# Nanobody substitutions against a MerR family regulator

The starting design was a 125-residue nanobody (VHH), modelled against a largely helical site on a MerR family transcriptional regulator from Bacillales. The target sequence may represent a single domain of that protein.

Target: MKGTITINQLARIFDISHHQIRYYEEKGLLFPSYVDKNKYRKYALKEIYQLAQILMLRNLNISINQIKDI

Starting design: QVQLVESGGGVVQTGDSLMLSCTVSGHISSDSIFGWFRQTPRKQREFVAAIAYDGSFTIYGNSVKGRFTVSRDNAKNMVYLRMNSLKPEDTAVYFCAVGTLRPPSLLSLRIEVYWGQGTQVTVSS

A model of the two together, with the target as the first chain:
Amino acid sequence: MKGTITINQLARIFDISHHQIRYYEEKGLLFPSYVDKNKYRKYALKEIYQLAQILMLRNLNISINQIKDI
Amino acid sequence: QVQLVESGGGVVQTGDSLMLSCTVSGHISSDSIFGWFRQTPRKQREFVAAIAYDGSFTIYGNSVKGRFTVSRDNAKNMVYLRMNSLKPEDTAVYFCAVGTLRPPSLLSLRIEVYWGQGTQVTVSS
Repeated sequence: MKGTITINQLARIFDISHHQIRYYEEKGLLFPSYVDKNKYRKYALKEIYQLAQILMLRNLNISINQIKDI
Repeated sequence: QVQLVESGGGVVQTGDSLMLSCTVSGHISSDSIFGWFRQTPRKQREFVAAIAYDGSFTIYGNSVKGRFTVSRDNAKNMVYLRMNSLKPEDTAVYFCAVGTLRPPSLLSLRIEVYWGQGTQVTVSS
């Protein structure tokens, strides 16, 4: 739907690898808004802010395990 | 630019309490995250506590959980660390930090981290 982006577009916003985004999904920290009929992960504004929060915590050297407790 | 200035450090006795303050100047986004860290001369900087600008979460390092409380007053641009039941191992320089978002272009966001200069806390046995 309008207002969603792909994993590669999300990765570009923050200048990170899509592998990092998949790693956060694997750890239960970030999920796509939905997966479309072609199996592409789609992210909306909510997920962009969630990733920003994760990245700020990581740049402050806060561990994945600490982030999970949020 | 964003500047952070810590205050409230000093020399106290084991078991005492102390409150540190951090004055934040400059503009930060409402999705920013404040943090407290500490450093001793022979160890790497240690995470102490973090709080979201909007108060939606707090995080504590394992060594301070239950003894320290982080808080903020956004109207005053202040971040606080209340330290109770202080021990000699809490002796360190304490730093305030903030992670914030900057939109440097139409299609990108930049995470910026700013640090204060530190304030000394010394806990005598």

Numbering runs sequentially along each chain and follows no antibody scheme. All structures and effects on binding described here were computed, not measured.

The nanobody sat over a hydrophobic stretch of target helix around M56, L57 and L60. CDR1 residue I33 touched all three, and nearby D31 lay against target Y49. In CDR2, F57 met target Q53, L57 and I70, while I59 met target Q66 and I70. Framework residues F37 and F47 rested on target L60 and I62, respectively.

CDR3 supplied the rest. Its L101 contacted target A52 and M56, I111 covered target L55, M56 and N59, and V113 also reached N59. Binder L109 lay against target I13 and F14, with a backbone-to-backbone hydrogen bond to I13.

Each mutant was made from, and compared with, the best design up to that point, called the reference.

## 1. S32N

The S32N mutant underperformed the reference in predicted binding. Serine at this CDR1 position had only grazed target M56, and asparagine made no consistent contact. Binder I33 lost target L60, while contacts appeared elsewhere, including a salt bridge from binder K65 to target D69. The larger side chain may have unsettled CDR1 at a cost those gains could not cover. S32 was retained.

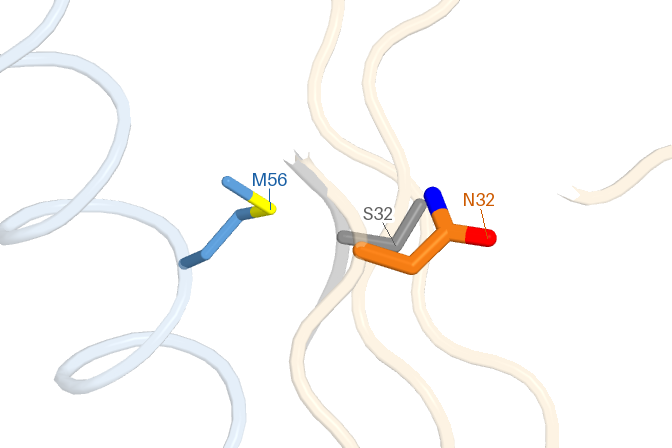
S32N beside target M56, with the old side chain in gray, the new one in orange and the target in blue. These views use one predicted model apiece and draw its polar contacts as dashes; a bond that most other predictions lack is treated as absent in the text.

## 2. A97T

With A97T, the modelled affinity fell sharply. Alanine at the base of CDR3 had scarcely reached target L60, whereas threonine packed against it. That closer contact does not explain the loss, though a branched, polar side chain may fit poorly at the foot of the loop. The substitution was discarded.

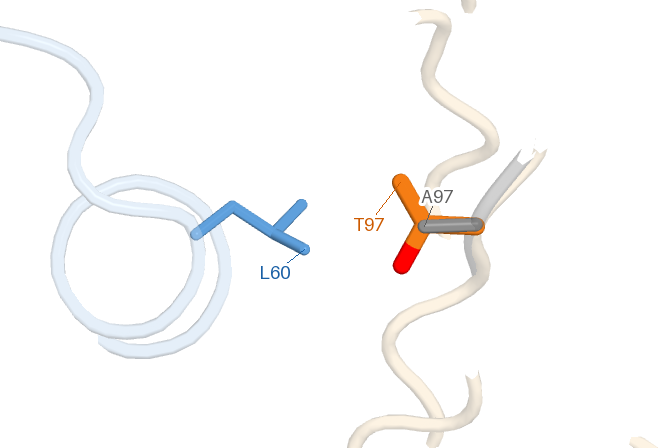
A97T shown with target L60.

## 3. A97F

Predicted binding by the A97F mutant trailed that of the reference. Phenylalanine also turned a marginal contact with target L60 into packing. Binder V113 gained L60 too, and binder I59 and K65 reached target L57 and D69, but binder I33 lost L60. Alanine seemed to suit the position best, although size alone cannot be the reason, since the smaller threonine did more harm. A97 stayed.

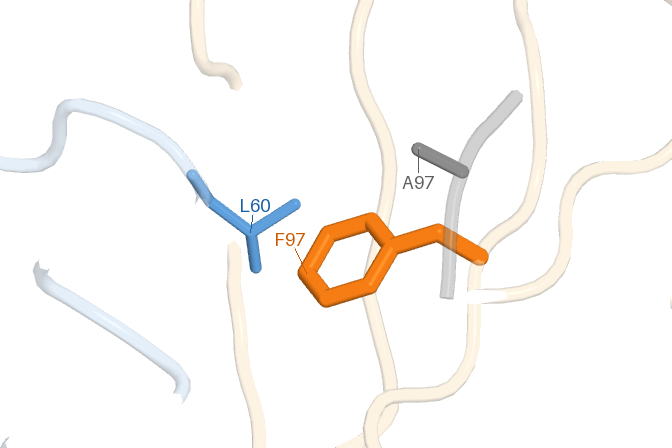
A97F shown with target L60.

## 4. L109F

The binder with L109F was expected to bind more tightly than the reference. This CDR3 residue kept the same partners, lying against target I13 and F14 and holding its backbone hydrogen bond to I13. The broader aromatic ring probably covered that hydrophobic patch more fully than leucine had. The mutant became the new reference.

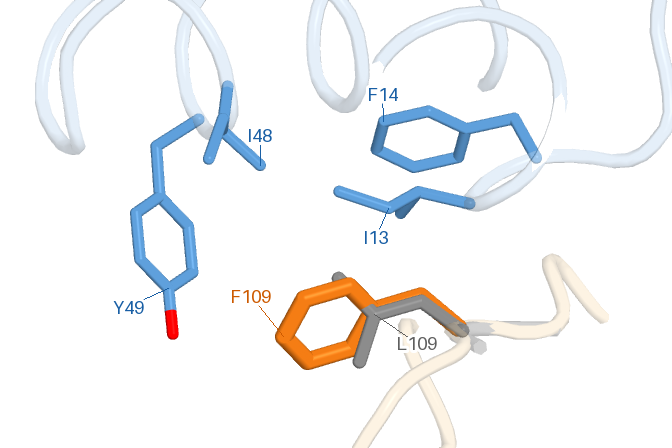
L109F among target I13, F14, I48 and Y49.

## 5. S32E

Computed binding after S32E was far worse than that of the reference. Like asparagine, glutamate gave up serine's light touch on target M56 and found no lasting partner. The adjacent binder D31 also lost target Y49. Both substitutions cost a neighbour a contact, suggesting that the small serine helped CDR1 sit in place. Serine was kept.

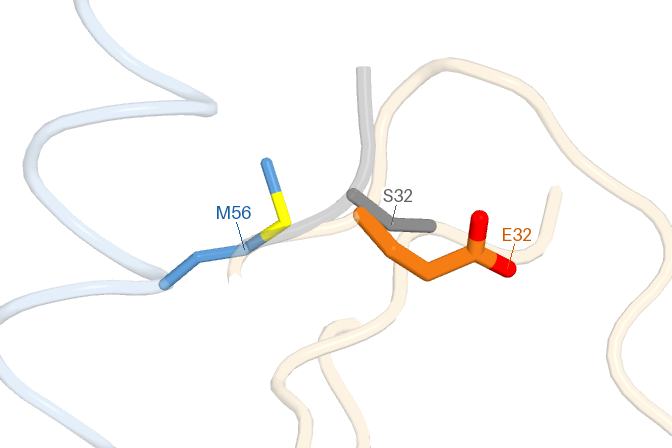
S32E beside target M56.

## 6. S108K

S108K was predicted to help binding. Serine in CDR3 had only brushed target I13, while lysine formed a salt bridge with D15 in a target loop. Binder F109 also gained target Y49, and binder I33 lost a contact with target Q53. A long, positively charged side chain plausibly suited the acidic residue bordering the hydrophobic patch. S108K joined L109F in the reference.

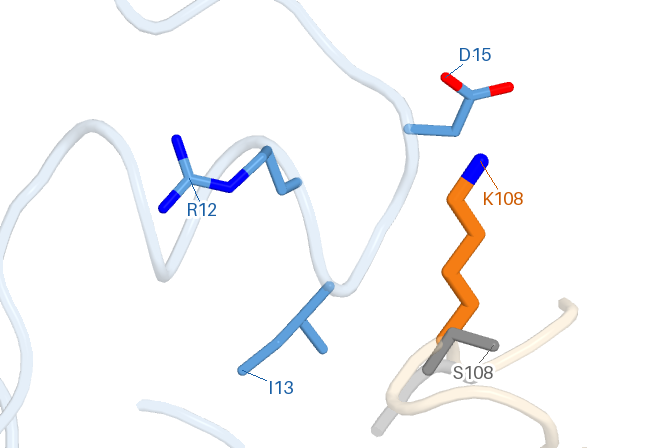
S108K with target R12, I13 and D15.

## 7. V98I

The V98I mutant paralleled the reference in modelled binding. Valine and isoleucine at this CDR3 position each made only glancing contact with target L60, so the extra carbon apparently added little to the interface. The reference kept V98.

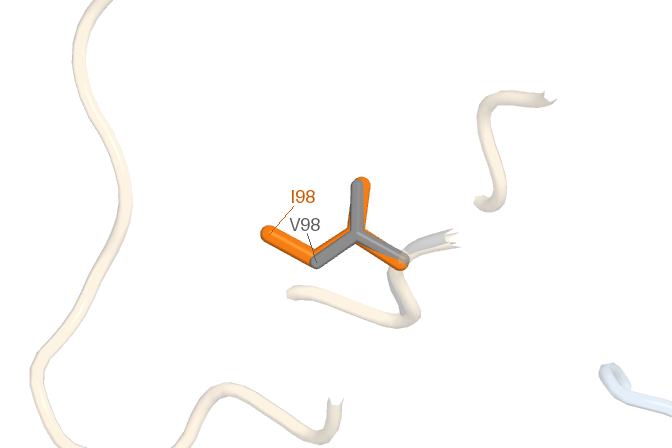
V98I, with no target residue near enough to be drawn.

## 8. G99Y

When G99Y was introduced, predicted affinity dropped steeply. Glycine in CDR3 had lain just within reach of target M56 and L60. The tyrosine mutant could not be placed on the target with confidence, leaving no new contacts to interpret. The likely reading is that the ring was too bulky for the space against the helix. It was not carried forward.

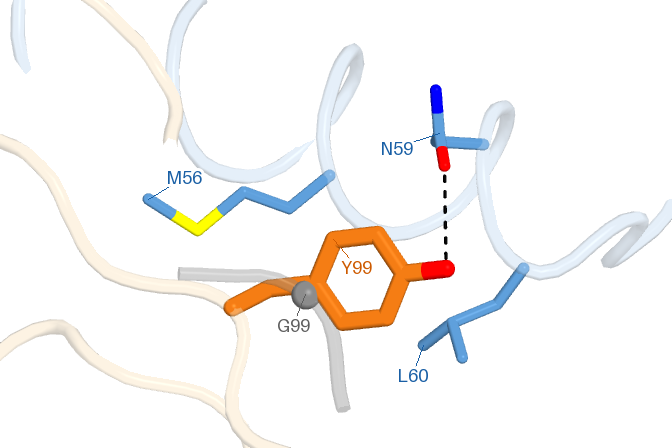
G99Y with target M56, N59 and L60.

## 9. F109S

Computed binding by the F109S mutant lagged far behind that of the reference. Serine preserved the backbone hydrogen bond to target I13 and still touched target F14, but no longer packed against I13 or Y49. Binder L101 also lost target Y49, while binder I33 regained target Q53. Phenylalanine had now outdone both leucine and serine with the same hydrogen bond, which pointed to hydrophobic surface as the difference. F109 stayed.

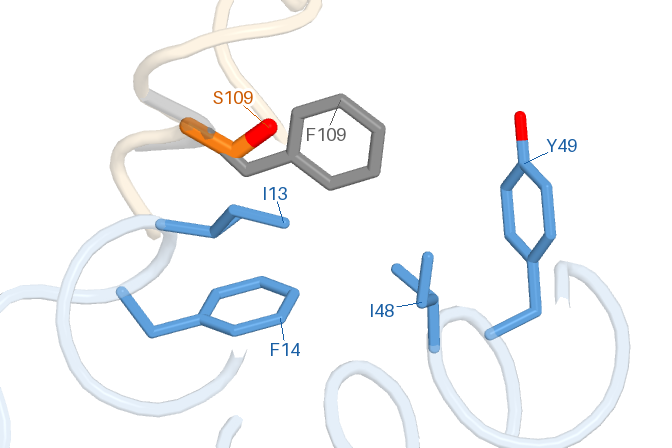
F109S among target I13, F14, I48 and Y49.

## 10. G99A

The binder with G99A was predicted to hold the target more tightly than the reference. Alanine's methyl group settled against target M56 and L60, which glycine had hardly touched. Together with the tyrosine result, this suggested a small hydrophobic gap with room for a methyl but not a ring. The reference now carried G99A, S108K and L109F.

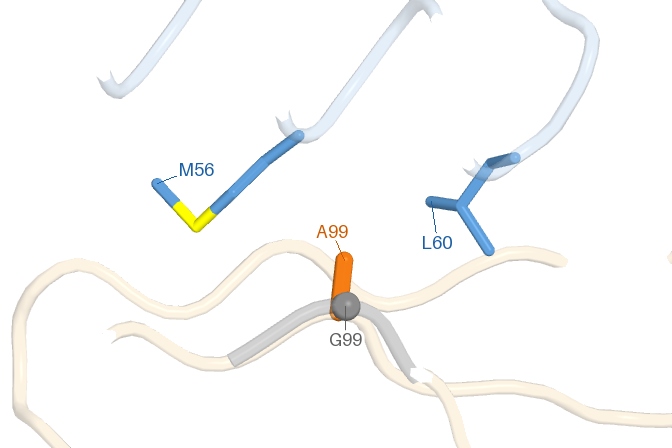
G99A beside target M56 and L60.

## 11. I33L

Modelled binding after I33L was much poorer than that of the reference. Isoleucine in CDR1 had spanned target M56, L57 and L60, and leucine reached only the first two. The two side chains are equal in size and similarly hydrophobic, so the position of the branch probably determined the fit against this helix. I33 was retained.

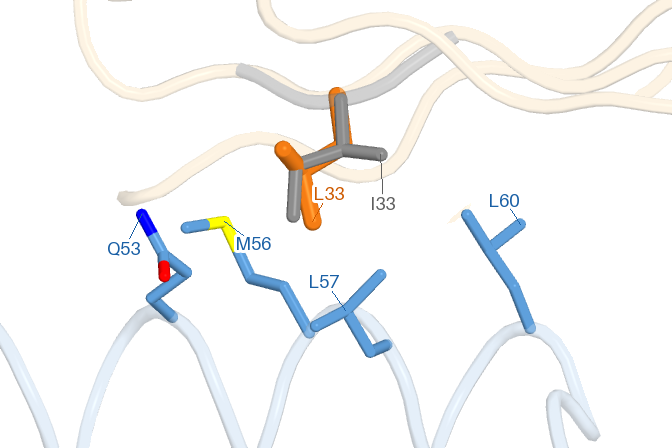
I33L with target Q53, M56, L57 and L60.

## 12. L101F

L101F hurt predicted binding. In the reference, this CDR3 leucine lay against target Y49 and A52. Phenylalanine kept Y49 but exchanged A52 for M56. Further along the loop, binder K108 lost target I13 and binder F109 lost target Y49. The rigid ring may have fitted less well near the small A52 and shifted the loop. The reference was unchanged.

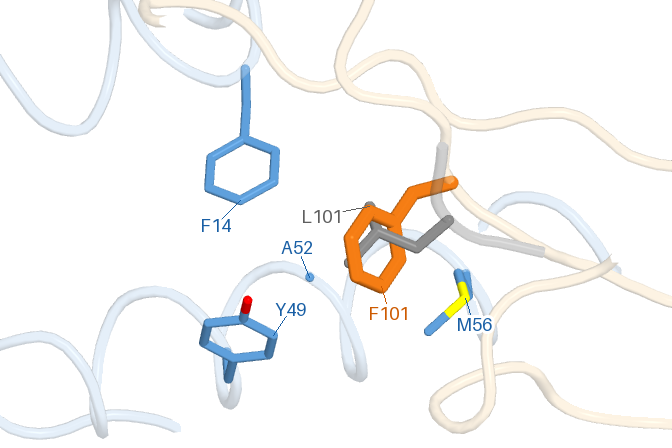
L101F among target F14, Y49, A52 and M56.

## 13. L101R

The L101R mutant fell short of the reference in computed binding. Leucine's packing against target Y49 and A52 gave way to faint contact with Y49 and M56. Binder D31 and F109 both lost target Y49, and binder K108 lost target I13. With an aromatic and a charged replacement both faring worse, the site appeared to favor a medium-sized aliphatic residue. L101 stayed.

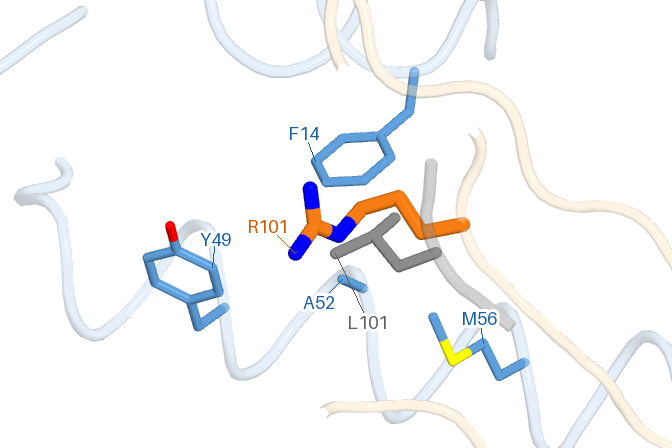
L101R among target F14, Y49, A52 and M56.

## 14. I59H

With I59H, the expected affinity declined. Histidine in CDR2 kept isoleucine's contacts with target Q66 and I70, added target D69 and formed a hydrogen bond to the backbone of Q66. Binder F37 also reached target I62. These gains do not account for the result, though partly burying a polar ring may have cost more than the hydrogen bond returned. I59 was kept.

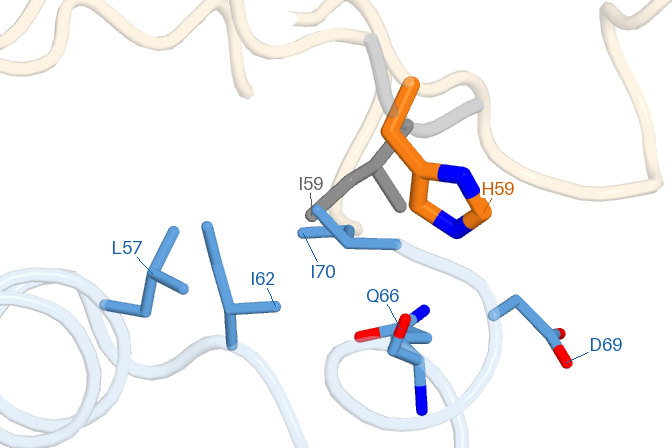
I59H with target L57, I62, Q66, D69 and I70.

## 15. F57I

Predicted binding by the F57I mutant was weaker than that of the reference. The CDR2 phenylalanine had touched target Q53, L57 and I70. Isoleucine held Q53 and I70 but missed L57, suggesting that the position needed the ring's reach as well as its hydrophobicity. The substitution was dropped.

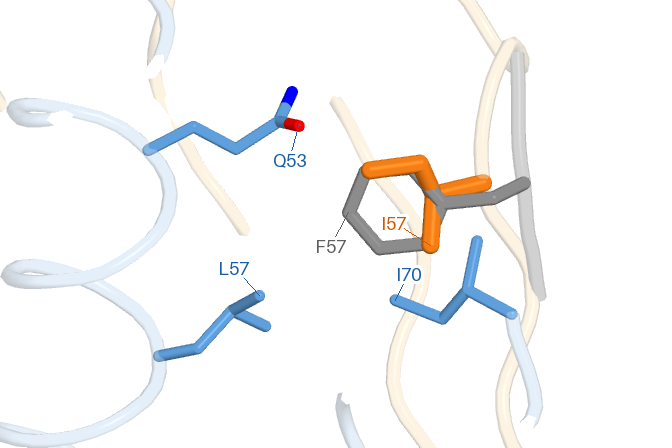
F57I with target Q53, L57 and I70.

## 16. D31T

The binder with D31T was expected to bind about as well as the reference. Threonine in CDR1 rested on target Y49 as aspartate had, although binder K108 lost its contact with target I13. A negative charge therefore seemed unnecessary at this position. The reference kept D31.

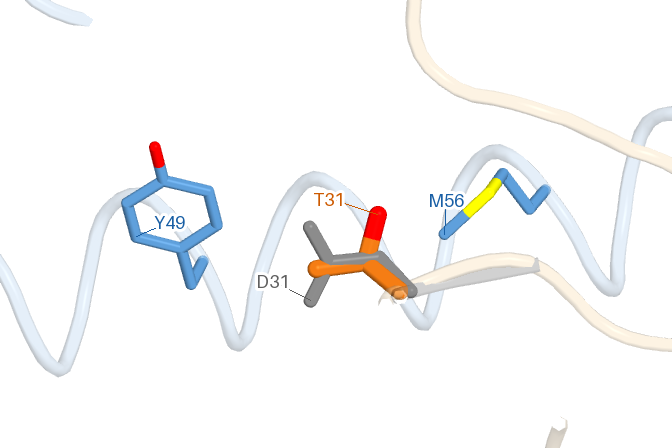
D31T beside target Y49 and M56.

## 17. F57A

Computed binding after F57A was far below that of the reference. Alanine maintained none of the ring's contacts with target Q53, L57 and I70. Binder I59 picked up target L57 but let go of target Q66. From phenylalanine through isoleucine to alanine, contacts and predicted binding shrank together, consistent with a need for a large hydrophobic side chain. F57 was retained.

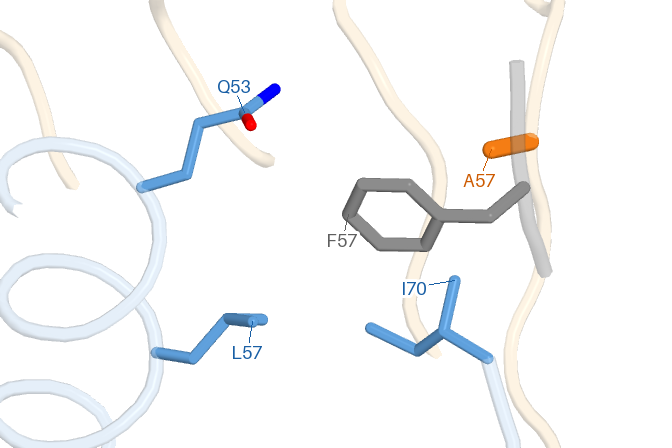
F57A with target Q53, L57 and I70.

## 18. I33R

I33R was predicted to weaken binding. Arginine stayed against target M56 and L57 and added both packing and a hydrogen bond with target Q53, but it lost target L60. Leucine had lost the same contact, and the new Q53 interactions may explain why arginine suffered less. The substitution was not adopted.

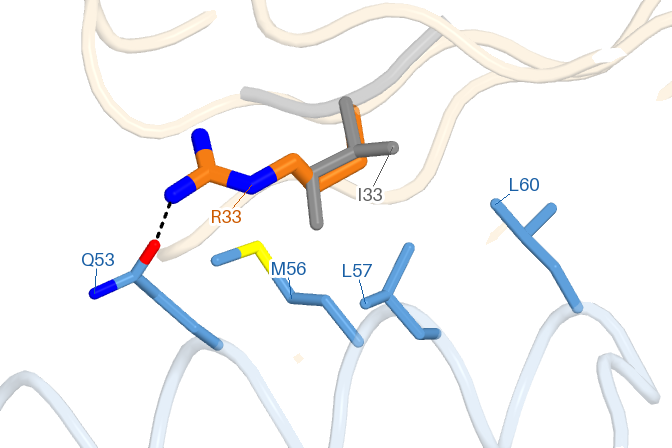
I33R with target Q53, M56, L57 and L60.

## The resulting design

The best design overall combined G99A, S108K and L109F, all in CDR3. It was predicted to bind far better than the starting design, and its interface was modelled with confidence.

Final design: QVQLVESGGGVVQTGDSLMLSCTVSGHISSDSIFGWFRQTPRKQREFVAAIAYDGSFTIYGNSVKGRFTVSRDNAKNMVYLRMNSLKPEDTAVYFCAVATLRPPSLLKFRIEVYWGQGTQVTVSS

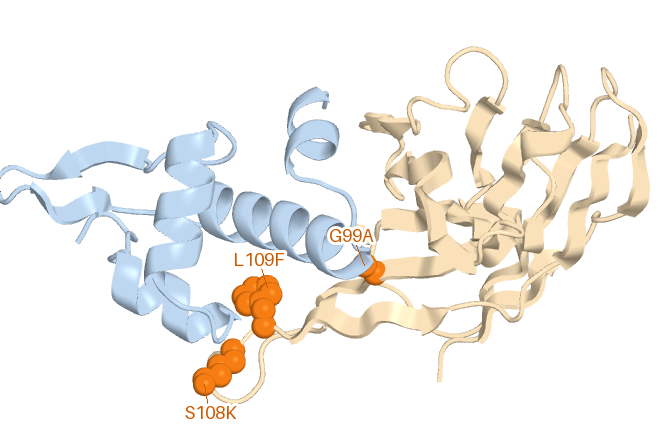
The whole final complex, with the target in pale blue, the binder in pale orange and the side chains of G99A, S108K and L109F as orange spheres.

## What the target wants from a binder

The predictions favored closely fitted hydrophobic side chains over target M56, L57 and L60. On the binder, that meant isoleucine at 33, phenylalanine at 57 and alanine at 99, flanked by the aliphatic I59 and L101. At the patch around target I13 and F14, they favored phenylalanine at binder position 109, with lysine at 108 to pair with target D15. Binder F37, F47, I111 and V113 also formed part of the interface but were never varied, while D31T and V98I made little difference.

The predictions argued against shrinking binder residues 57 or 109, placing a bulky ring at 99, enlarging S32 or A97, and introducing an aromatic or charged residue at 101. They also disfavored substitutions that separated binder residue 33 from target L60. New hydrogen bonds from binder positions 33 and 59 did not make up for replacing a well-fitted isoleucine.